# Mutating a minibinder against an acidic patch on a nuclease domain

A loop proline, flanked by an aspartate and a tyrosine, is the landmark of this largely acidic site. The target is a Phage-Barnase-EndoU-ColicinE5/D-RelE like nuclease 3 domain-containing protein, and the binder is a 68-residue minibinder. All structures and binding effects here are computed, not measured.

Target sequence: MLMRPKRIISHEFESIFNGNIILDYDIEQKLNNKHKVYKEDLLDVISDPYLIVMRATQKSPINTSRITSSGIVYEILCESESNRVMFVVGRLFKDGNLFIITAYWANNSLAAFYYQESEALRNE

Starting binder: MSAVERLEFLIEIAKSGKPFSFNELASLANKAFRAYRKLIREDQGKKARKLFQTFREAFRELRKKLSS

Binder helix 2 lies mainly along target residues Glu14 to Gly19, while helix 3 runs past the target's Pro49 and the surrounding carboxylates. Each mutant is made from the current lead, initially the starting binder, and compared with it. Mutations carry forward only when the lead changes.

## R56I

Carrying R56I, the binder is predicted to attach far less firmly. In helix 3, Arg56 rests against target Ser47 and Pro49 and forms salt bridges with Asp48 and Glu79, despite the target's nearby Arg122. The mutant cannot be placed reliably, probably because isoleucine cannot pair with those acids.

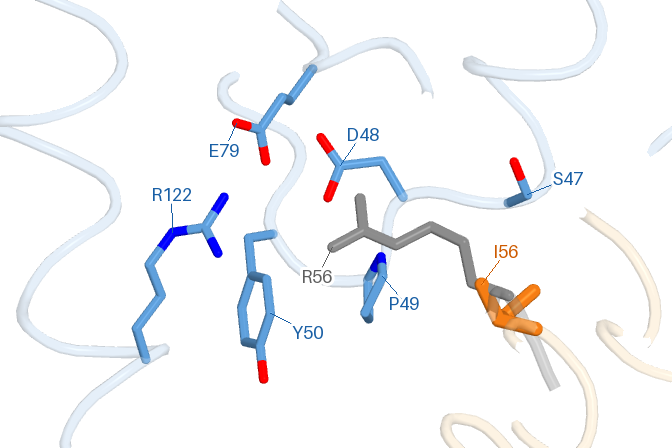
R56I near target Asp48, Pro49 and Glu79, with the old side chain gray, the new one orange and target residues blue. Throughout, dashed lines are the polar contacts of just the one model drawn; the text counts only contacts that most of the models share.

## A29E

The binder bearing A29E falls far below the current lead in predicted binding. Ala29 in helix 2 sits against target Ile46, whereas glutamate yields no dependable binding geometry. A larger, charged group likely fits poorly against this hydrophobic neighbour.

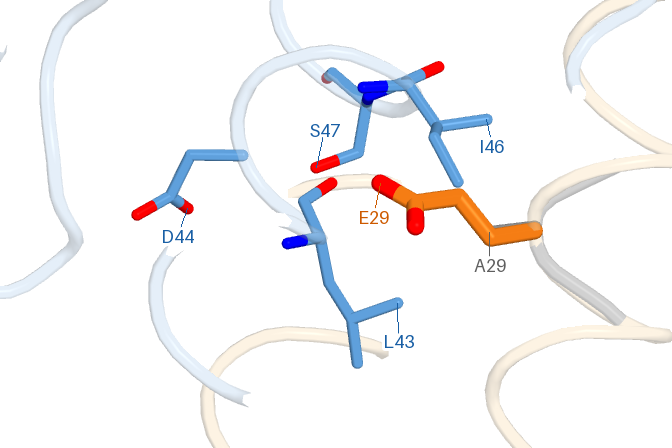
A29E, overlaid on the earlier pose, beside target Leu43, Asp44, Ile46 and Ser47.

## F22W and R60H

Under F22W and R60H, the modelled interface becomes much weaker. Trp22 keeps the phenylalanine's packing against target Lys39, Glu40 and Leu43. His60 still meets target Glu81 but loses arginine's salt bridge to Glu79 and hydrogen bond to the Ser80 backbone. That loss is a plausible cause, though neither mutation is isolated.

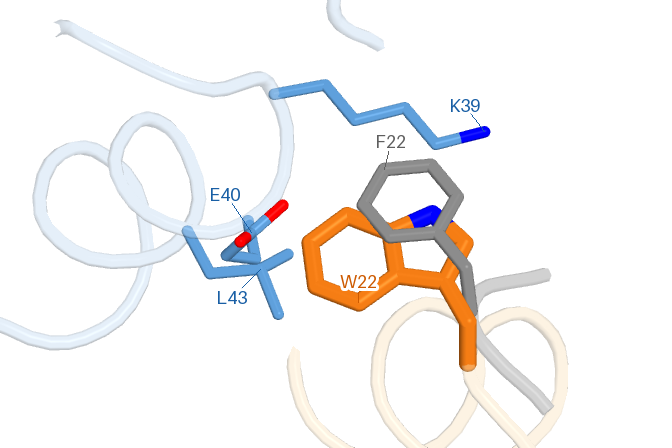
F22W beside target Lys39, Glu40 and Leu43.

## F22W and N30L

Our model suggests that F22W with N30L hinders recognition of the target. Asn30 in helix 2 hydrogen-bonds to the backbone of target Asn18 and Gly19, while nonpolar leucine only leans on Gly19. Trp22 also loses target Lys39 here, so either mutation could contribute.

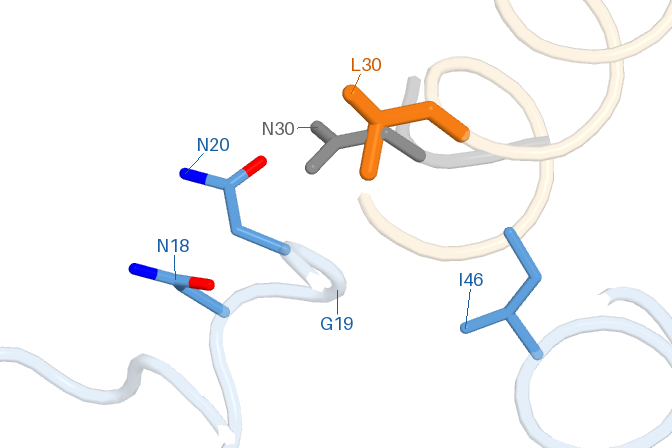
N30L beside target Asn18, Gly19 and Asn20.

## R49L and L66D

With R49L and L66D, the binder is expected to hold far less firmly. Arg49 in helix 3 lies across target Pro49, Tyr50 and Leu121 and pairs with Glu124. Leucine retains only Pro49 and Tyr50, and the binder shifts. Leu66 grazes target Glu40, while Asp66 has no lasting partner. The two effects cannot be separated.

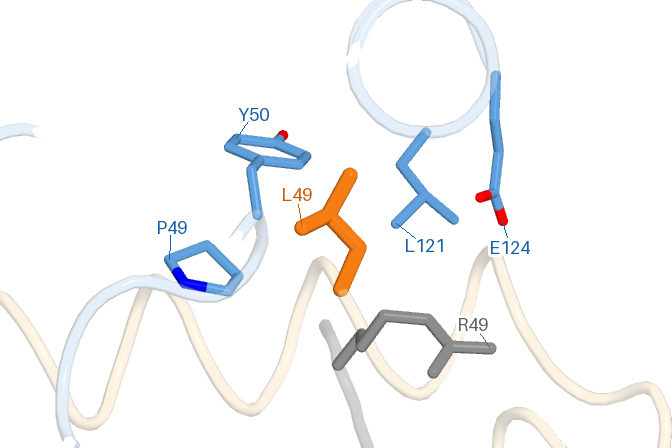
R49L beside target Pro49, Tyr50, Leu121 and Glu124.

## R49Y

The R49Y mutant trails the current lead badly in the predictions. Tyrosine only skims target Tyr50, Leu121 and Glu124, and the salt bridge is gone. A neutral ring apparently cannot replace a flexible chain with a charged tip.

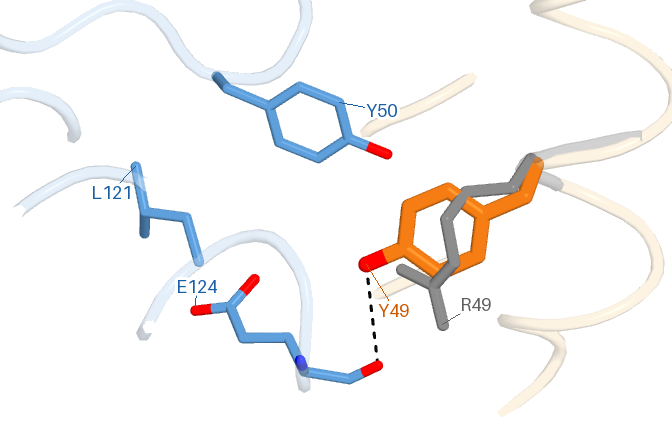
R49Y near target Tyr50, Leu121 and Glu124, with the old binder overlaid on the new pose.

## K46R and R63Q

K46R and R63Q together make the computed interface much weaker. In helix 3, Arg46 meets target Glu124 as lysine does. Gln63 trades arginine's salt bridge with target Asp44 for a hydrogen bond, loses the Glu40 backbone and picks up Glu81. The missing charge may matter, but is not tested alone.

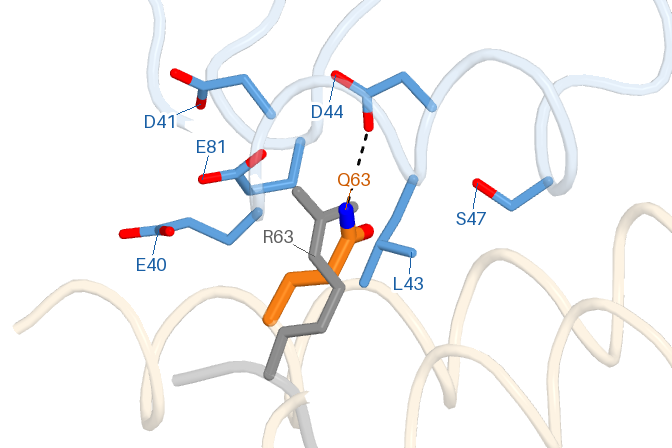
R63Q beside target Glu40, Asp44 and Glu81.

## A26P

The model suggests that A26P leaves recognition about the same. Ala26 in helix 2 hardly reaches target Leu43. Proline packs against it, but binder Phe22 loses target Lys39 and Leu43, so gain and loss may cancel.

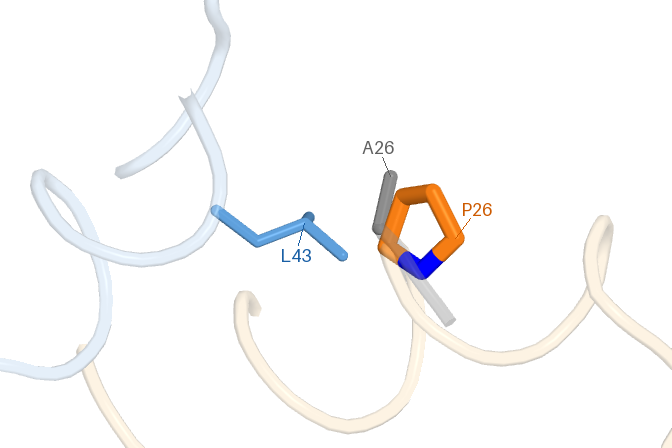
A26P beside target Leu43.

## R49N

Carrying R49N, the binder is predicted to grip far less firmly. Short, neutral asparagine gives up arginine's packing and salt bridge, merely brushing target Glu124, and the binder moves. This position seems to need both reach and charge.

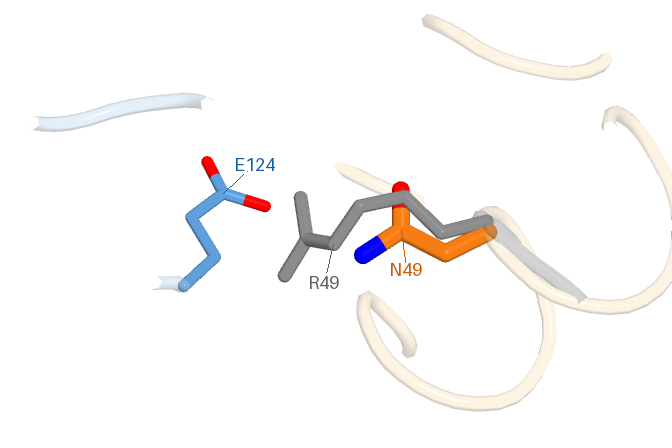
R49N near target Glu124, with the old binder overlaid on the new pose.

## G45R

The binder bearing G45R is predicted to perform like the current lead. Gly45 in helix 3 is at the fringe of target Glu124, and arginine only grazes that residue and His11. The added charge finds no salt bridge, and binder Lys46 loses its contact with Glu124.

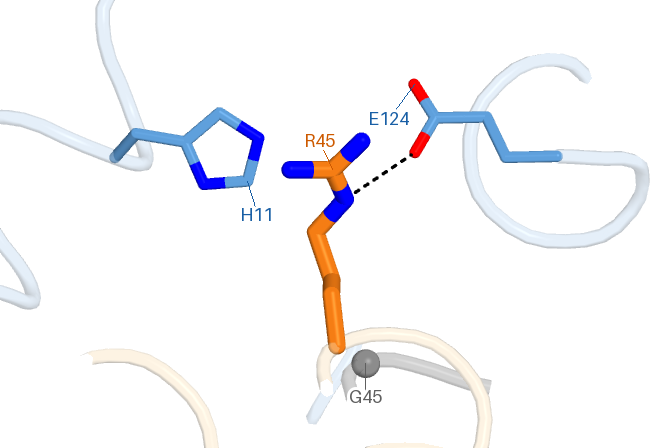
G45R near target His11 and Glu124.

## N30H

Under N30H, the interface is expected to become far weaker. Histidine packs along target Phe17 to Gly19 and bonds to the Phe17 backbone instead of Asn18 and Gly19. The binder repositions, suggesting that the ring does not suit the original fit against this loop.

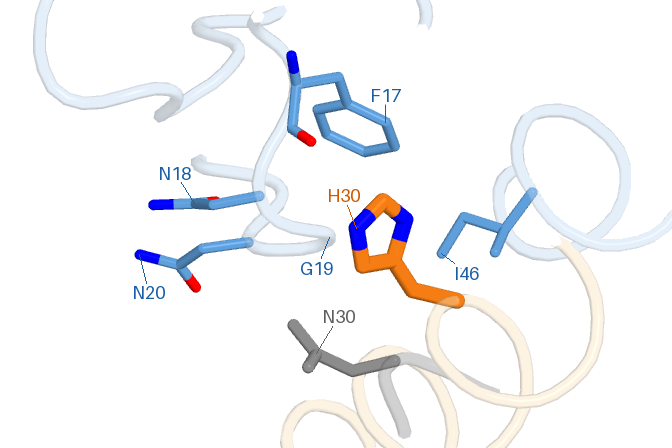
N30H beside target Phe17, Asn18 and Gly19.

## K46V and R63W

Our model suggests that K46V with R63W severely hinders recognition. No trustworthy complex emerges, so the new contacts are unknown. Both mutations remove positive charge beside target acids, Lys46 at Glu124 and Arg63 at Asp44, which may explain the result.

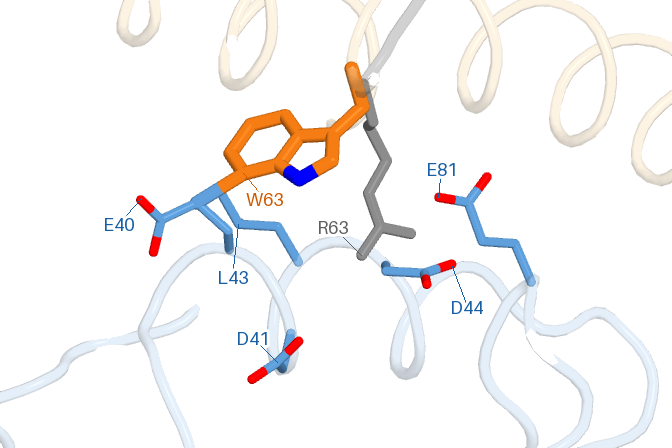
R63W near target Glu40, Asp44 and Glu81.

## R34E

With R34E, the binder is predicted to attach less firmly. Arg34 in helix 2 hydrogen-bonds to the backbone of target Asn18, which glutamate scarcely contacts. Losing a donor and adding negative charge near an acidic surface are both plausible costs.

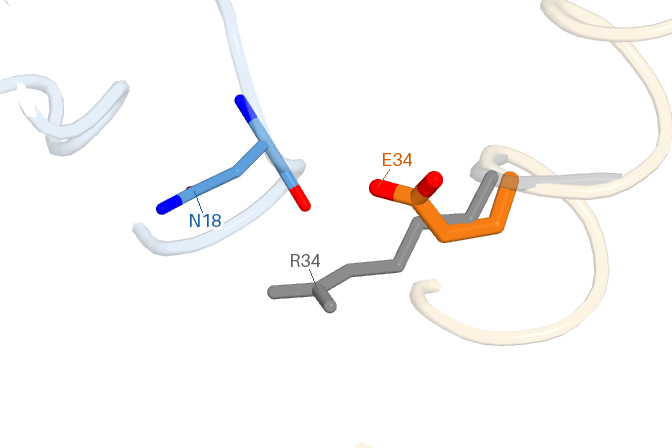
R34E beside target Asn18.

## F22M and R49H

The F22M and R49H mutant falls far short of the current lead in computed binding. It has no reliable placement to compare with Phe22's packing around target Leu43 or Arg49's bridge to Glu124. This fits the other Arg49 replacements, though Met22 may contribute.

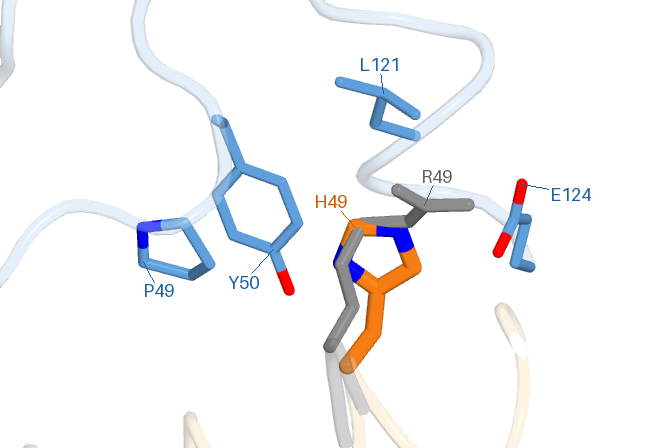
R49H near target Pro49, Tyr50, Leu121 and Glu124.

## F33Y and R37H

Under F33Y and R37H, both in helix 2, the modelled interface weakens sharply. Tyr33 keeps target Phe17, Asn18, Gly19 and Ile46 but loses Glu14. His37 bonds to the target backbone at Glu14 instead of Phe17 and no longer packs against Ser15. The added hydroxyl, histidine's shorter reach or both could be responsible.

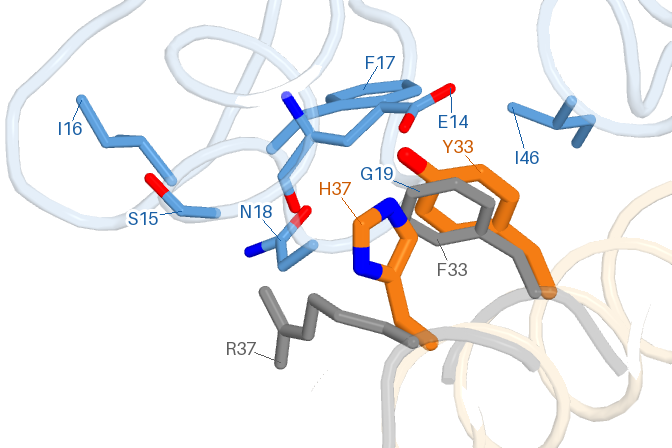
F33Y and R37H beside target Glu14 to Gly19 and Ile46.

## N30Q

Our model suggests that N30Q enhances recognition, and this mutant becomes the current lead. Glutamine gives up the backbone bond to target Asn18, keeps the one to Gly19 and adds packing against Asn20. Leucine and histidine both lose the Gly19 bond, so the benefit may come from reaching further while preserving it.

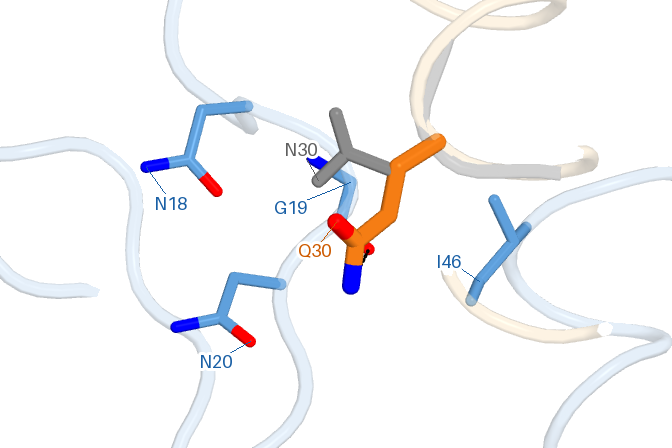
N30Q beside target Asn18, Gly19 and Asn20.

## A29I

Carrying A29I on top of N30Q, the binder is expected to attach far less firmly. Isoleucine touches target Ser47 as well as Ile46, but binder Phe33 loses target Glu14, Phe59 loses Ser47, and Arg60 loses its bond to Ser80. Together with A29E, this suggests room for only a small side chain.

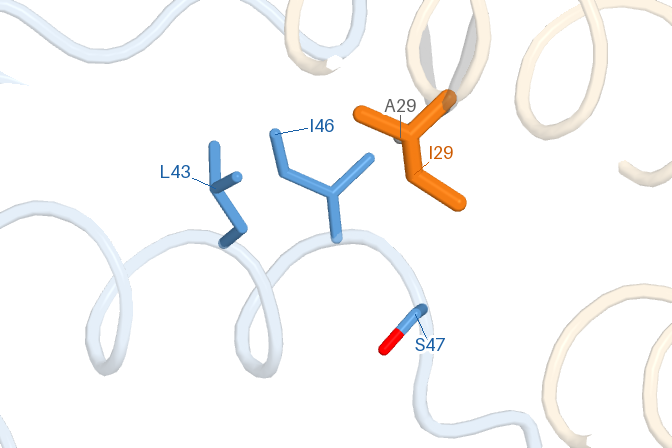
A29I beside target Leu43, Ile46 and Ser47.

## F52Y and F59Y

The binder bearing F52Y and F59Y is predicted to greatly underperform the current lead. In helix 3, Tyr52 stays on target Ser47 and Pro49 and adds a bond to the Ile46 backbone. Tyr59 keeps target Ser47 but loses Leu43. Burying hydroxyls may cost more than the new bonding returns, though neither mutation is isolated.

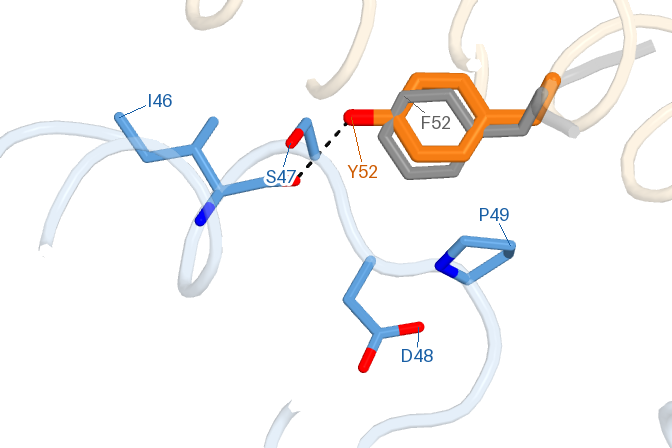
F52Y beside target Ile46, Ser47 and Pro49.

## F20M and Q53D

Under F20M and Q53D, the predicted interface becomes stronger, and both join N30Q in the current lead. Binder position 20, in a loop, has no persistent target contact before or after. Gln53 in helix 3 only brushes target Pro49 and Tyr50, whereas aspartate packs against both and hydrogen-bonds to Tyr50. Binder Arg56 also gains packing on Tyr50 and loses it on Asp48. The contacts point toward Asp53, but an indirect effect of Met20 remains possible.

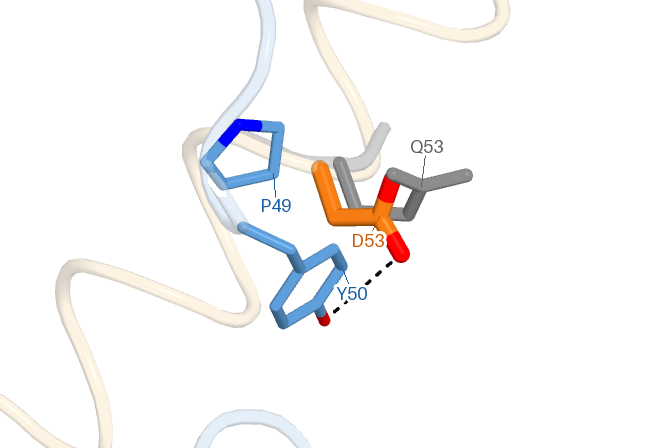
Q53D beside target Pro49 and Tyr50.

## The resulting design

The best design overall carries F20M, N30Q and Q53D. It is predicted to bind better than the starting binder, with a confidently modelled interface.

Final sequence: MSAVERLEFLIEIAKSGKPMSFNELASLAQKAFRAYRKLIREDQGKKARKLFDTFREAFRELRKKLSS

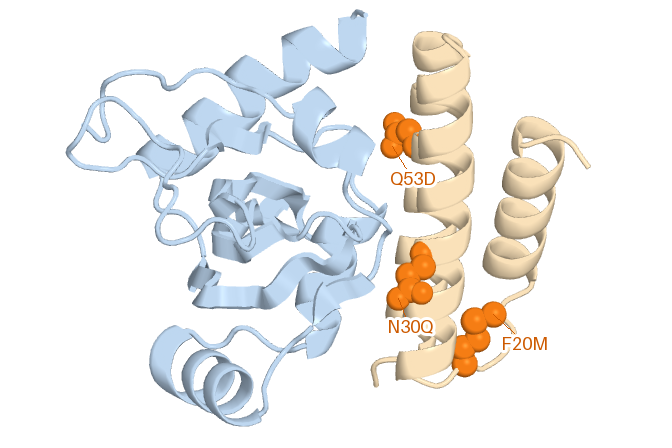
The whole complex, with the target pale blue, the binder pale orange and the side chains of F20M, N30Q and Q53D as orange spheres.

## What this target wants from a binder

The predictions favor long, positive side chains on binder helix 3 that reach specific target acids: Arg49 to Glu124, Arg56 to Asp48 and Glu79, Arg60 to Glu79, and Arg63 to Asp44. Single mutations support Arg49 and Arg56, while the other two rest on paired mutations. Placement seems to matter more than net charge, since Arg45 adds no predicted benefit and Asp53, alongside Met20, is favored next to target Tyr50.

On helix 2, they favor hydrogen-bond donors facing the backbone of the target's Phe17 to Gly19 loop: Gln30, Arg34 and, less certainly, Arg37. They also favor a small Ala29 against target Ile46. Binder Phe22, Phe33, Phe52 and Phe59 supply the aromatic packing, although none is varied alone.

For predicted affinity, avoid shortening or neutralizing the salt-bridging arginines, enlarging Ala29, putting histidine at position 30 or glutamate at 34, and turning both Phe52 and Phe59 into tyrosine.